The target was Component of Sp100-rs from Mus musculus.

Target sequence: MEGSNGSPRMSTEQENTEMHLIECMLKHFKIQKVAISNAIRSTFPFLESLRDREFITGKMYEDLLDSCRSLVPVDKVIYRALEELEKKFDMTVLCKLFNEVNMEKYPDLNLLRRSFECGAKPALKTMNSSSEHCNISDWLRLEATLKASVYMVAFSITTSLTIVIIAIVSQSLQLRKECFNPFVYGLHNRDLQSKLYPWLCCQKKLLP

Starting minibinder sequence: SEEEEIKAQIEDTMMELLQLHKEFGEIMAQAAEDPQEKDPQETQEQNQKDMEEFERELGEALARLAELLMELAEVQARN

Predicted structure:
Amino acid sequence: MEGSNGSPRMSTEQENTEMHLIECMLKHFKIQKVAISNAIRSTFPFLESLRDREFITGKMYEDLLDSCRSLVPVDKVIYRALEELEKKFDMTVLCKLFNEVNMEKYPDLNLLRRSFECGAKPALKTMNSSSEHCNISDWLRLEATLKASVYMVAFSITTSLTIVIIAIVSQSLQLRKECFNPFVYGLHNRDLQSKLYPWLCCQKKLLP
Amino acid sequence: SEEEEIKAQIEDTMMELLQLHKEFGEIMAQAAEDPQEKDPQETQEQNQKDMEEFERELGEALARLAELLMELAEVQARN
Repeated sequence: MEGSNGSPRMSTEQENTEMHLIECMLKHFKIQKVAISNAIRSTFPFLESLRDREFITGKMYEDLLDSCRSLVPVDKVIYRALEELEKKFDMTVLCKLFNEVNMEKYPDLNLLRRSFECGAKPALKTMNSSSEHCNISDWLRLEATLKASVYMVAFSITTSLTIVIIAIVSQSLQLRKECFNPFVYGLHNRDLQSKLYPWLCCQKKLLP
Repeated sequence: SEEEEIKAQIEDTMMELLQLHKEFGEIMAQAAEDPQEKDPQETQEQNQKDMEEFERELGEALARLAELLMELAEVQARN
């Protein structure tokens, strides 16, 4: 039997490019772990952010803090946290590492962020039509935008089907069309009109 | 009458469908705005939760609509 209709949200070409970027960034992350651990000079807020976002377990967090209480140098404690991030590496790891809180608290991360951006340029050029602007922040926003676009397409299809169902039922049962006219309803609910206007306009031919 | 009551429930269910799409469209419009101050992972998790809730509520409303249409057809066949 079937049952494997996954979620084909990306083309095969985009999937191959994204996997290449992730592999490139993981390789660079492995090389830079010591430099990153030296840039993160205190555990707060880095370790707490990782636990709160479930990048590390609460047990791992407590073990890392216990190491600090046992006078293990902070850079070695951070390095162990980075080893755990390496095991679960994807682009969200870099997003968290270089978020605004960390960049403000640990200014030495600026040079490291640029080194990741330089390493990402070839892959980002392939994925981004604007080849002159290749940085990790833009790529992560593009990835989030692409994922949101997949949801928008699915929502648009579902909305269109629902409008067609409503039109068929209303016509077949000769229900009052005024109850489902977005202009009458929209005079009382602007948000509904802004979301349904294009679809119902085409059906009713009541708008320019 | 029984037929008119069923038709009123059909109208209510269709308005519920419109309201569900309106509410989720607002959530998606807000999610498409600039996420500079928001954690991308937290935003992604919230978007998935919102999508799952929408799909559940949509499925329930469509099931109610189908039941009402079948009930209406039975009443019309008796009359």

All structures and binding effects described here were computed, and none should be taken as an experimental measurement.

## Candidate 1: M28L and T43V

Computed binding was essentially unaltered by M28L with T43V, so the start remained the working design. In the binder's first helix, Met28 had touched target Tyr151, Met152 and Phe155, whereas leucine kept only Phe155. Position 43, in the second helix, made no consistent contact before or after. New contacts elsewhere may have offset the losses.

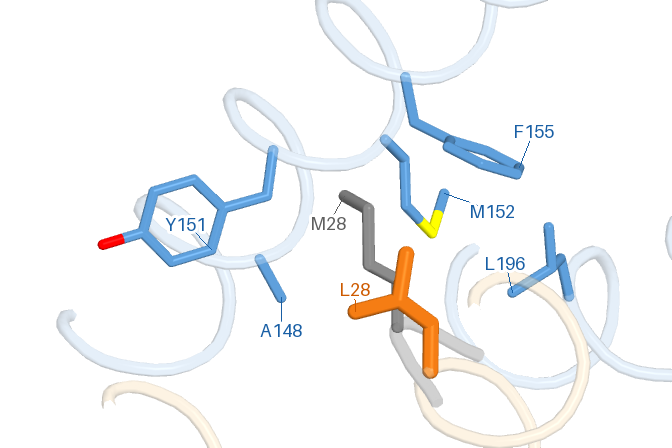
M28L near target Tyr151, Met152 and Phe155, with the old side chain gray, the new one orange and target residues blue. Here and below, any dashes link polar atoms that lie close in one sampled model; the description keeps to bonds found in a majority of the models.

## Candidate 2: K22V

With K22V, the target was predicted to be held about equally tightly, and the mutation was dropped. First-helix Lys22 had rested against target Asn189. The variant could not be placed reliably, leaving valine's contacts unknown.

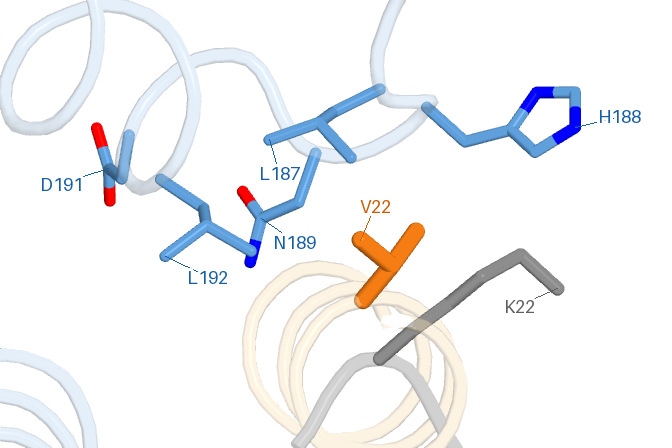
K22V near target Leu187, His188 and Asn189.

## Candidate 3: K22S and A29W

K22S with A29W brought no predicted change from the working design, and neither was kept. In a shifted pose, binder Ser22 traded target Asn189 for a backbone hydrogen bond with Tyr185. Further along the first helix, Trp29 retained alanine's contact with target Lys195 and added Leu196 and Trp199. Binder Met28 meanwhile lost target Tyr151 and Met152, perhaps cancelling the extra packing.

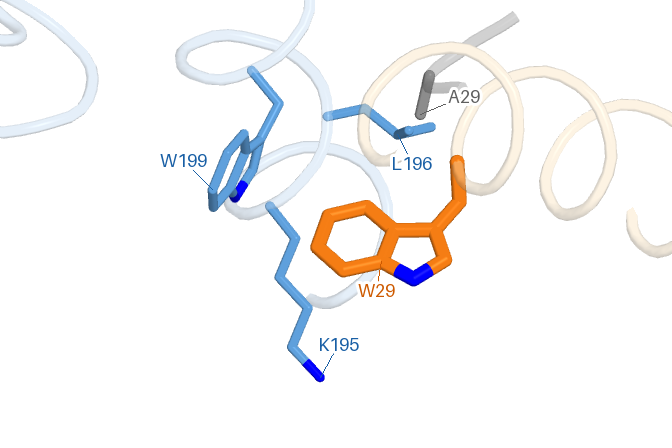
A29W near target Lys195, Leu196 and Trp199.

## Candidate 4: M28V

Once M28V was introduced, the design became a weaker predicted binder, and the mutation was set aside. No dependable pose showed what became of methionine's contacts with target Tyr151, Met152 and Phe155. Since leucine had been tolerated here, valine's shorter reach or lower helix propensity may have been responsible.

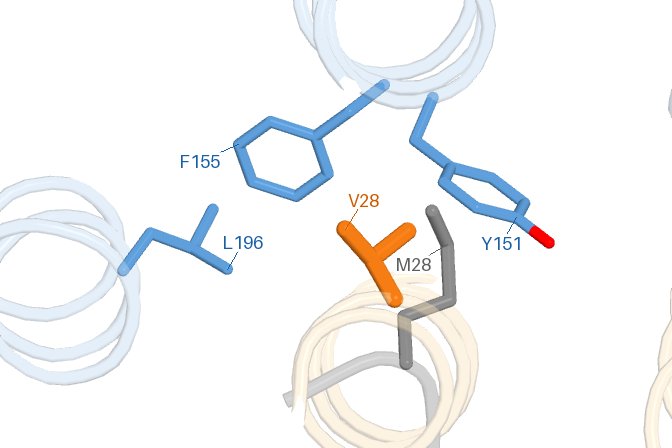
M28V near target Tyr151, Phe155 and Leu196, with the old binder overlaid on the new pose.

## Candidate 5: L62F

For L62F, the result was a gain in modelled binding, and this became the working design. In the second helix, Leu62 had only grazed target Ile165, while phenylalanine packed against both Thr162 and Ile165. The larger ring probably filled space against this target helix that leucine had left open.

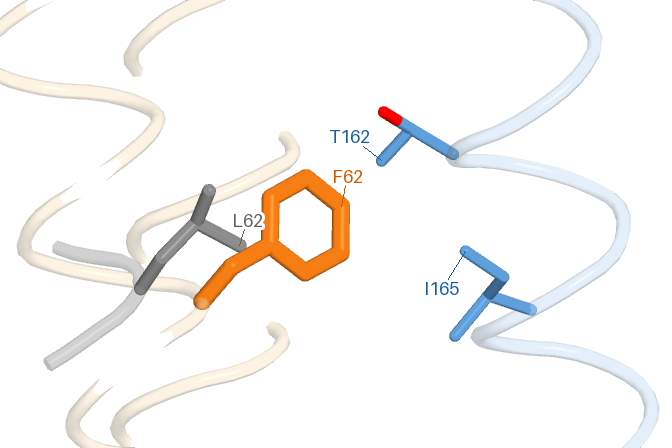
L62F near target Thr162 and Ile165.

## Candidate 6: Q44R and L65I

All told, the Q44R and L65I variant was expected to bind more weakly, and both second-helix mutations were discarded. Binder Gln44 had lain against target Lys147; arginine reached target Leu207 but put a second positive charge near that lysine. Isoleucine at 65 lost leucine's marginal contact with target Ile165, and binder His21 lost its hydrogen bond to target Thr162. Repulsion was a plausible cause, though neither mutation was tried alone.

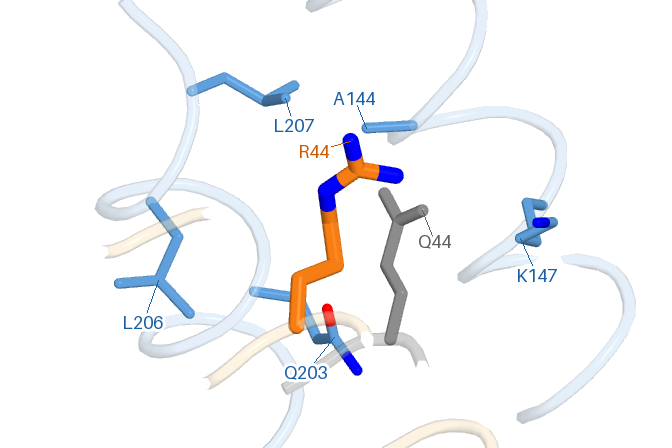
Q44R near target Ala144, Lys147 and Leu207.

## Candidate 7: Q48E

Computed binding was about the same with Q48E, which was not retained. Second-helix Gln48 had barely reached target Tyr151. Glutamate, similar in size but charged, sat more fully against it, apparently adding too little to matter.

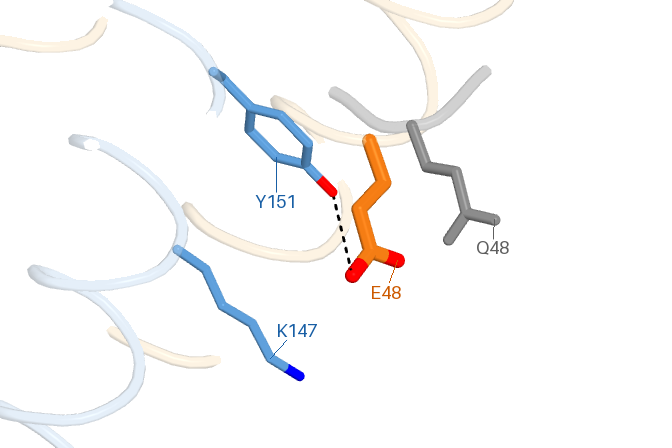
Q48E near target Lys147 and Tyr151.

## Candidate 8: F62Y

With F62Y, the predicted hold on the target was about equally tight, so Phe62 stayed. The pose shifted, and tyrosine kept the packing against target Thr162 and Ile165 while adding a hydrogen bond to Thr162. The shared ring seemed to be what counted; a hydrogen bond may only repay the cost of removing a hydroxyl from water.

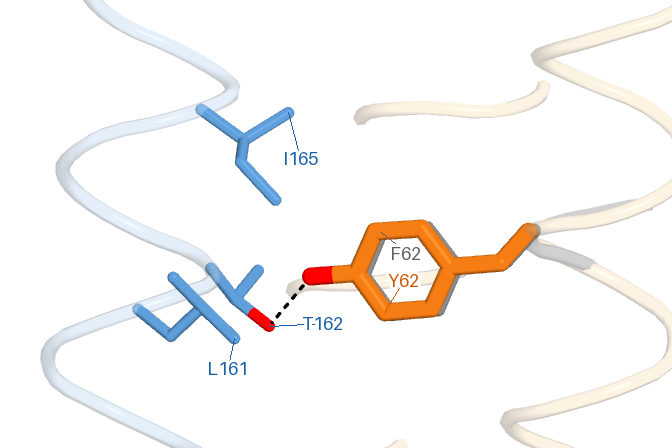
F62Y near target Thr162 and Ile165, with the old binder overlaid on the new pose.

## Candidate 9: Q19V and Q48M

Q19V with Q48M was a predicted regression from the working design and was dropped. In the first helix, Val19 turned glutamine's glancing contact with target Tyr185 into packing. Binder Met48 met target Arg9 instead of Tyr151, and binder His21 lost target Leu187. These contacts did not clearly explain the decline or implicate either mutation.

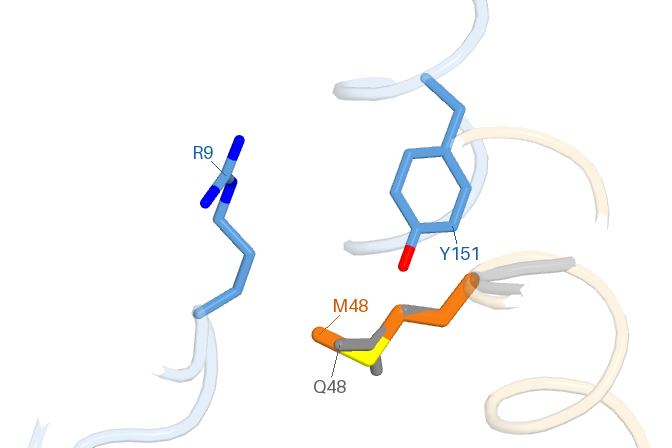
Q48M near target Arg9 and Tyr151, with the old binder overlaid on the new pose.

## Candidate 10: E11Y and H21L

Once E11Y and H21L were introduced, predicted binding became far weaker, and neither was kept. In the first helix, Glu11 had packed against target Leu175 and Phe180. Binder His21 had touched target Thr158, Thr159, Thr162 and Leu187, hydrogen bonding to Thr162. Leucine cannot form that side-chain bond, and tyrosine may have crowded position 11, but with two mutations and no trustworthy pose the cause remained open.

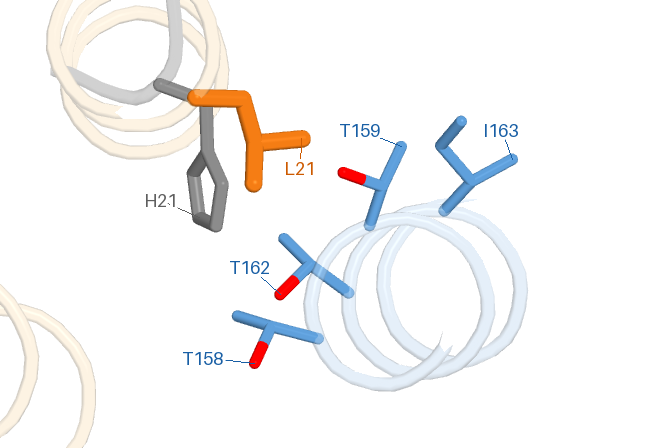
H21L near target Thr158, Thr159 and Thr162, with the old binder overlaid on the new pose.

## Candidate 11: A32L

Overall, the A32L variant was modelled to bind no differently and was left out. Late in the first helix, Ala32 had touched target Pro198; leucine instead reached Lys195, Leu196 and Trp199. Binder Met28 lost target Phe155, among other changes, so added bulk may simply have redistributed the packing.

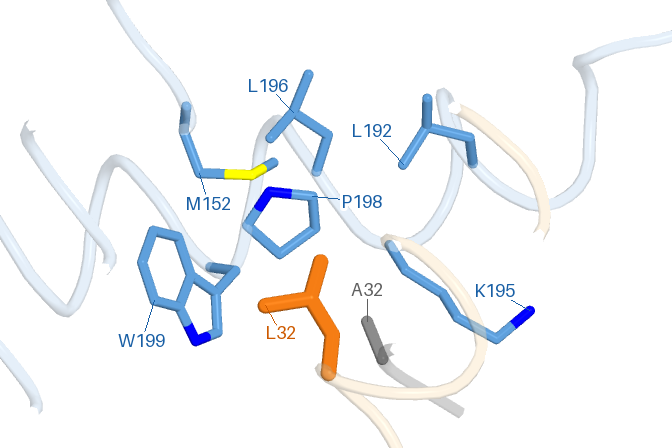
A32L near target Lys195, Leu196, Pro198 and Trp199.

## Candidate 12: Q41H

Examined for binding, Q41H gave predicted parity with the working design and was not adopted. Early in the second helix, glutamine and histidine both rested against target Thr92, suggesting that the ring offered nothing extra.

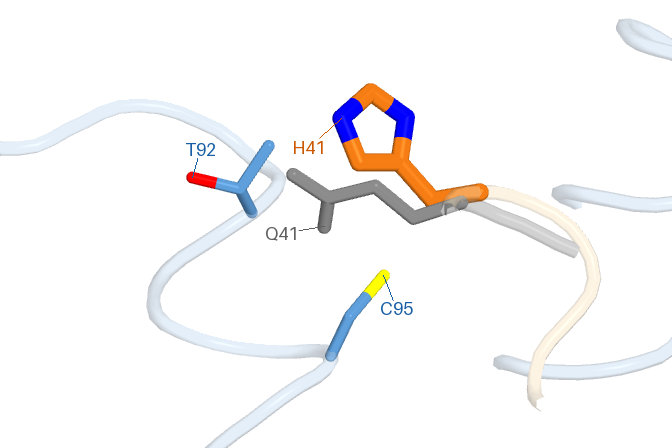
Q41H near target Thr92 and Cys95, with the old binder overlaid on the new pose.

## Candidate 13: P35I

Computed binding was tighter with P35I, which joined L62F in the working design. At the end of the first helix, Pro35 had made no lasting contact. In a shifted pose, isoleucine packed against target Ala144 and made a backbone hydrogen bond with Arg141. Both the hydrophobic side chain and relief from proline's backbone constraints could have contributed.

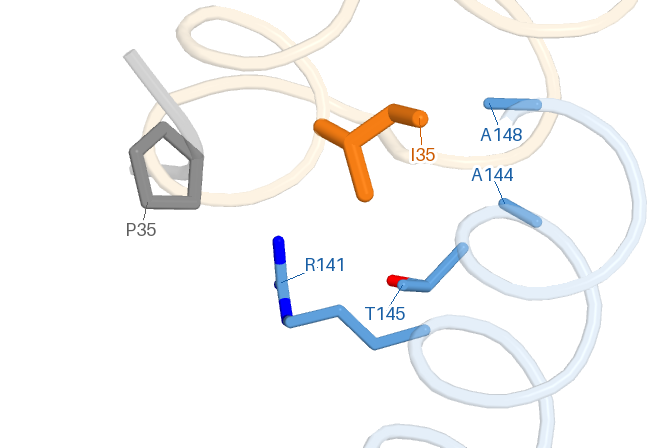
P35I near target Arg141 and Ala144, with the old binder overlaid on the new pose.

## Candidate 14: Q48E

With Q48E on this updated design, the target was expected to be held about as tightly, so Gln48 stayed. Either side chain packed against target Tyr151, and the negative charge brought no evident advantage.

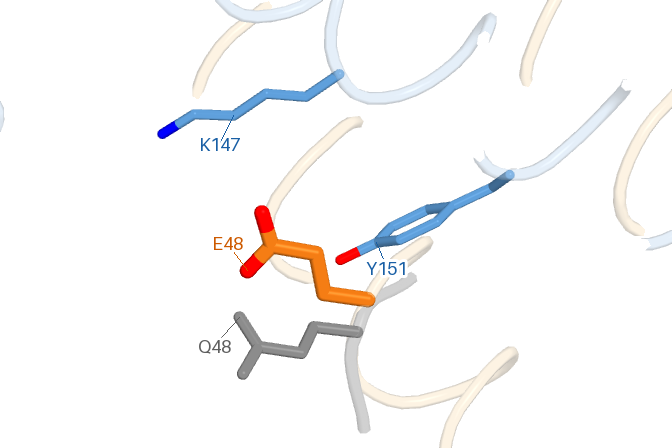
Q48E beside target Lys147 and Tyr151.

## Candidate 15: Q48E and M51Y

Q48E with M51Y was a predicted improvement on the working design, and both were kept. These second-helix positions, a turn apart, touched target Tyr151 before and after. Because Q48E alone had been neutral, the gain pointed to Tyr51, although it might have depended on Glu48. An aromatic ring plausibly packed against the target tyrosine better than flexible methionine had.

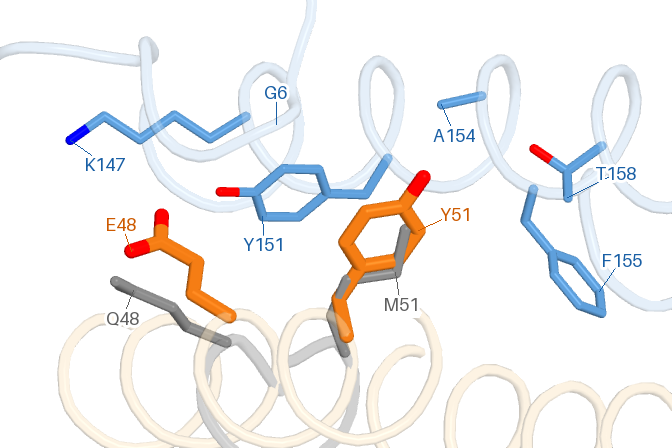
M51Y and Q48E near target Lys147, Tyr151 and Phe155.

## What the predictions favored

The best design carried P35I, Q48E, M51Y and L62F. Its predicted binding was far better than the start's, with moderate confidence in the modelled interface.

Final sequence: SEEEEIKAQIEDTMMELLQLHKEFGEIMAQAAEDIQEKDPQETQEQNEKDYEEFERELGEAFARLAELLMELAEVQARN

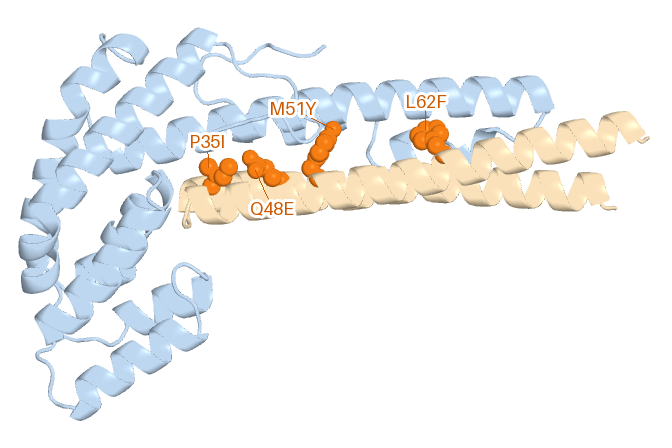
The final complex, with the target pale blue, the binder pale orange and side chains that differ from the start as orange spheres.

The predictions favored a largely hydrophobic face along the target from Tyr151 to Tyr185. Binder Ile10, Met14, Met15, Leu18, Leu69 and Leu72 covered target Ile166, Val169, Leu173 and Phe180, while binder Phe24 and Phe54 met target Phe155. Binder Asp39 and Glu42 supplied salt bridges at target Lys96 and Arg53. None of these positions was varied, so their roles rested on the modelled structure alone.

Among the varied binder positions, the predictions favored an aromatic ring at 62 against target Thr162 and Ile165, tyrosine at 51 against target Tyr151, and isoleucine at 35 beside target Ala144. Methionine or leucine served at 28, and glutamine or glutamate at 48, while extra bulk at 29 or 32 brought no net benefit. They argued against valine at 28 and, on the evidence of paired mutations only, against Q19V with Q48M, a positive charge at 44 beside target Lys147, and above all replacing Glu11 together with the hydrogen-bonding His21.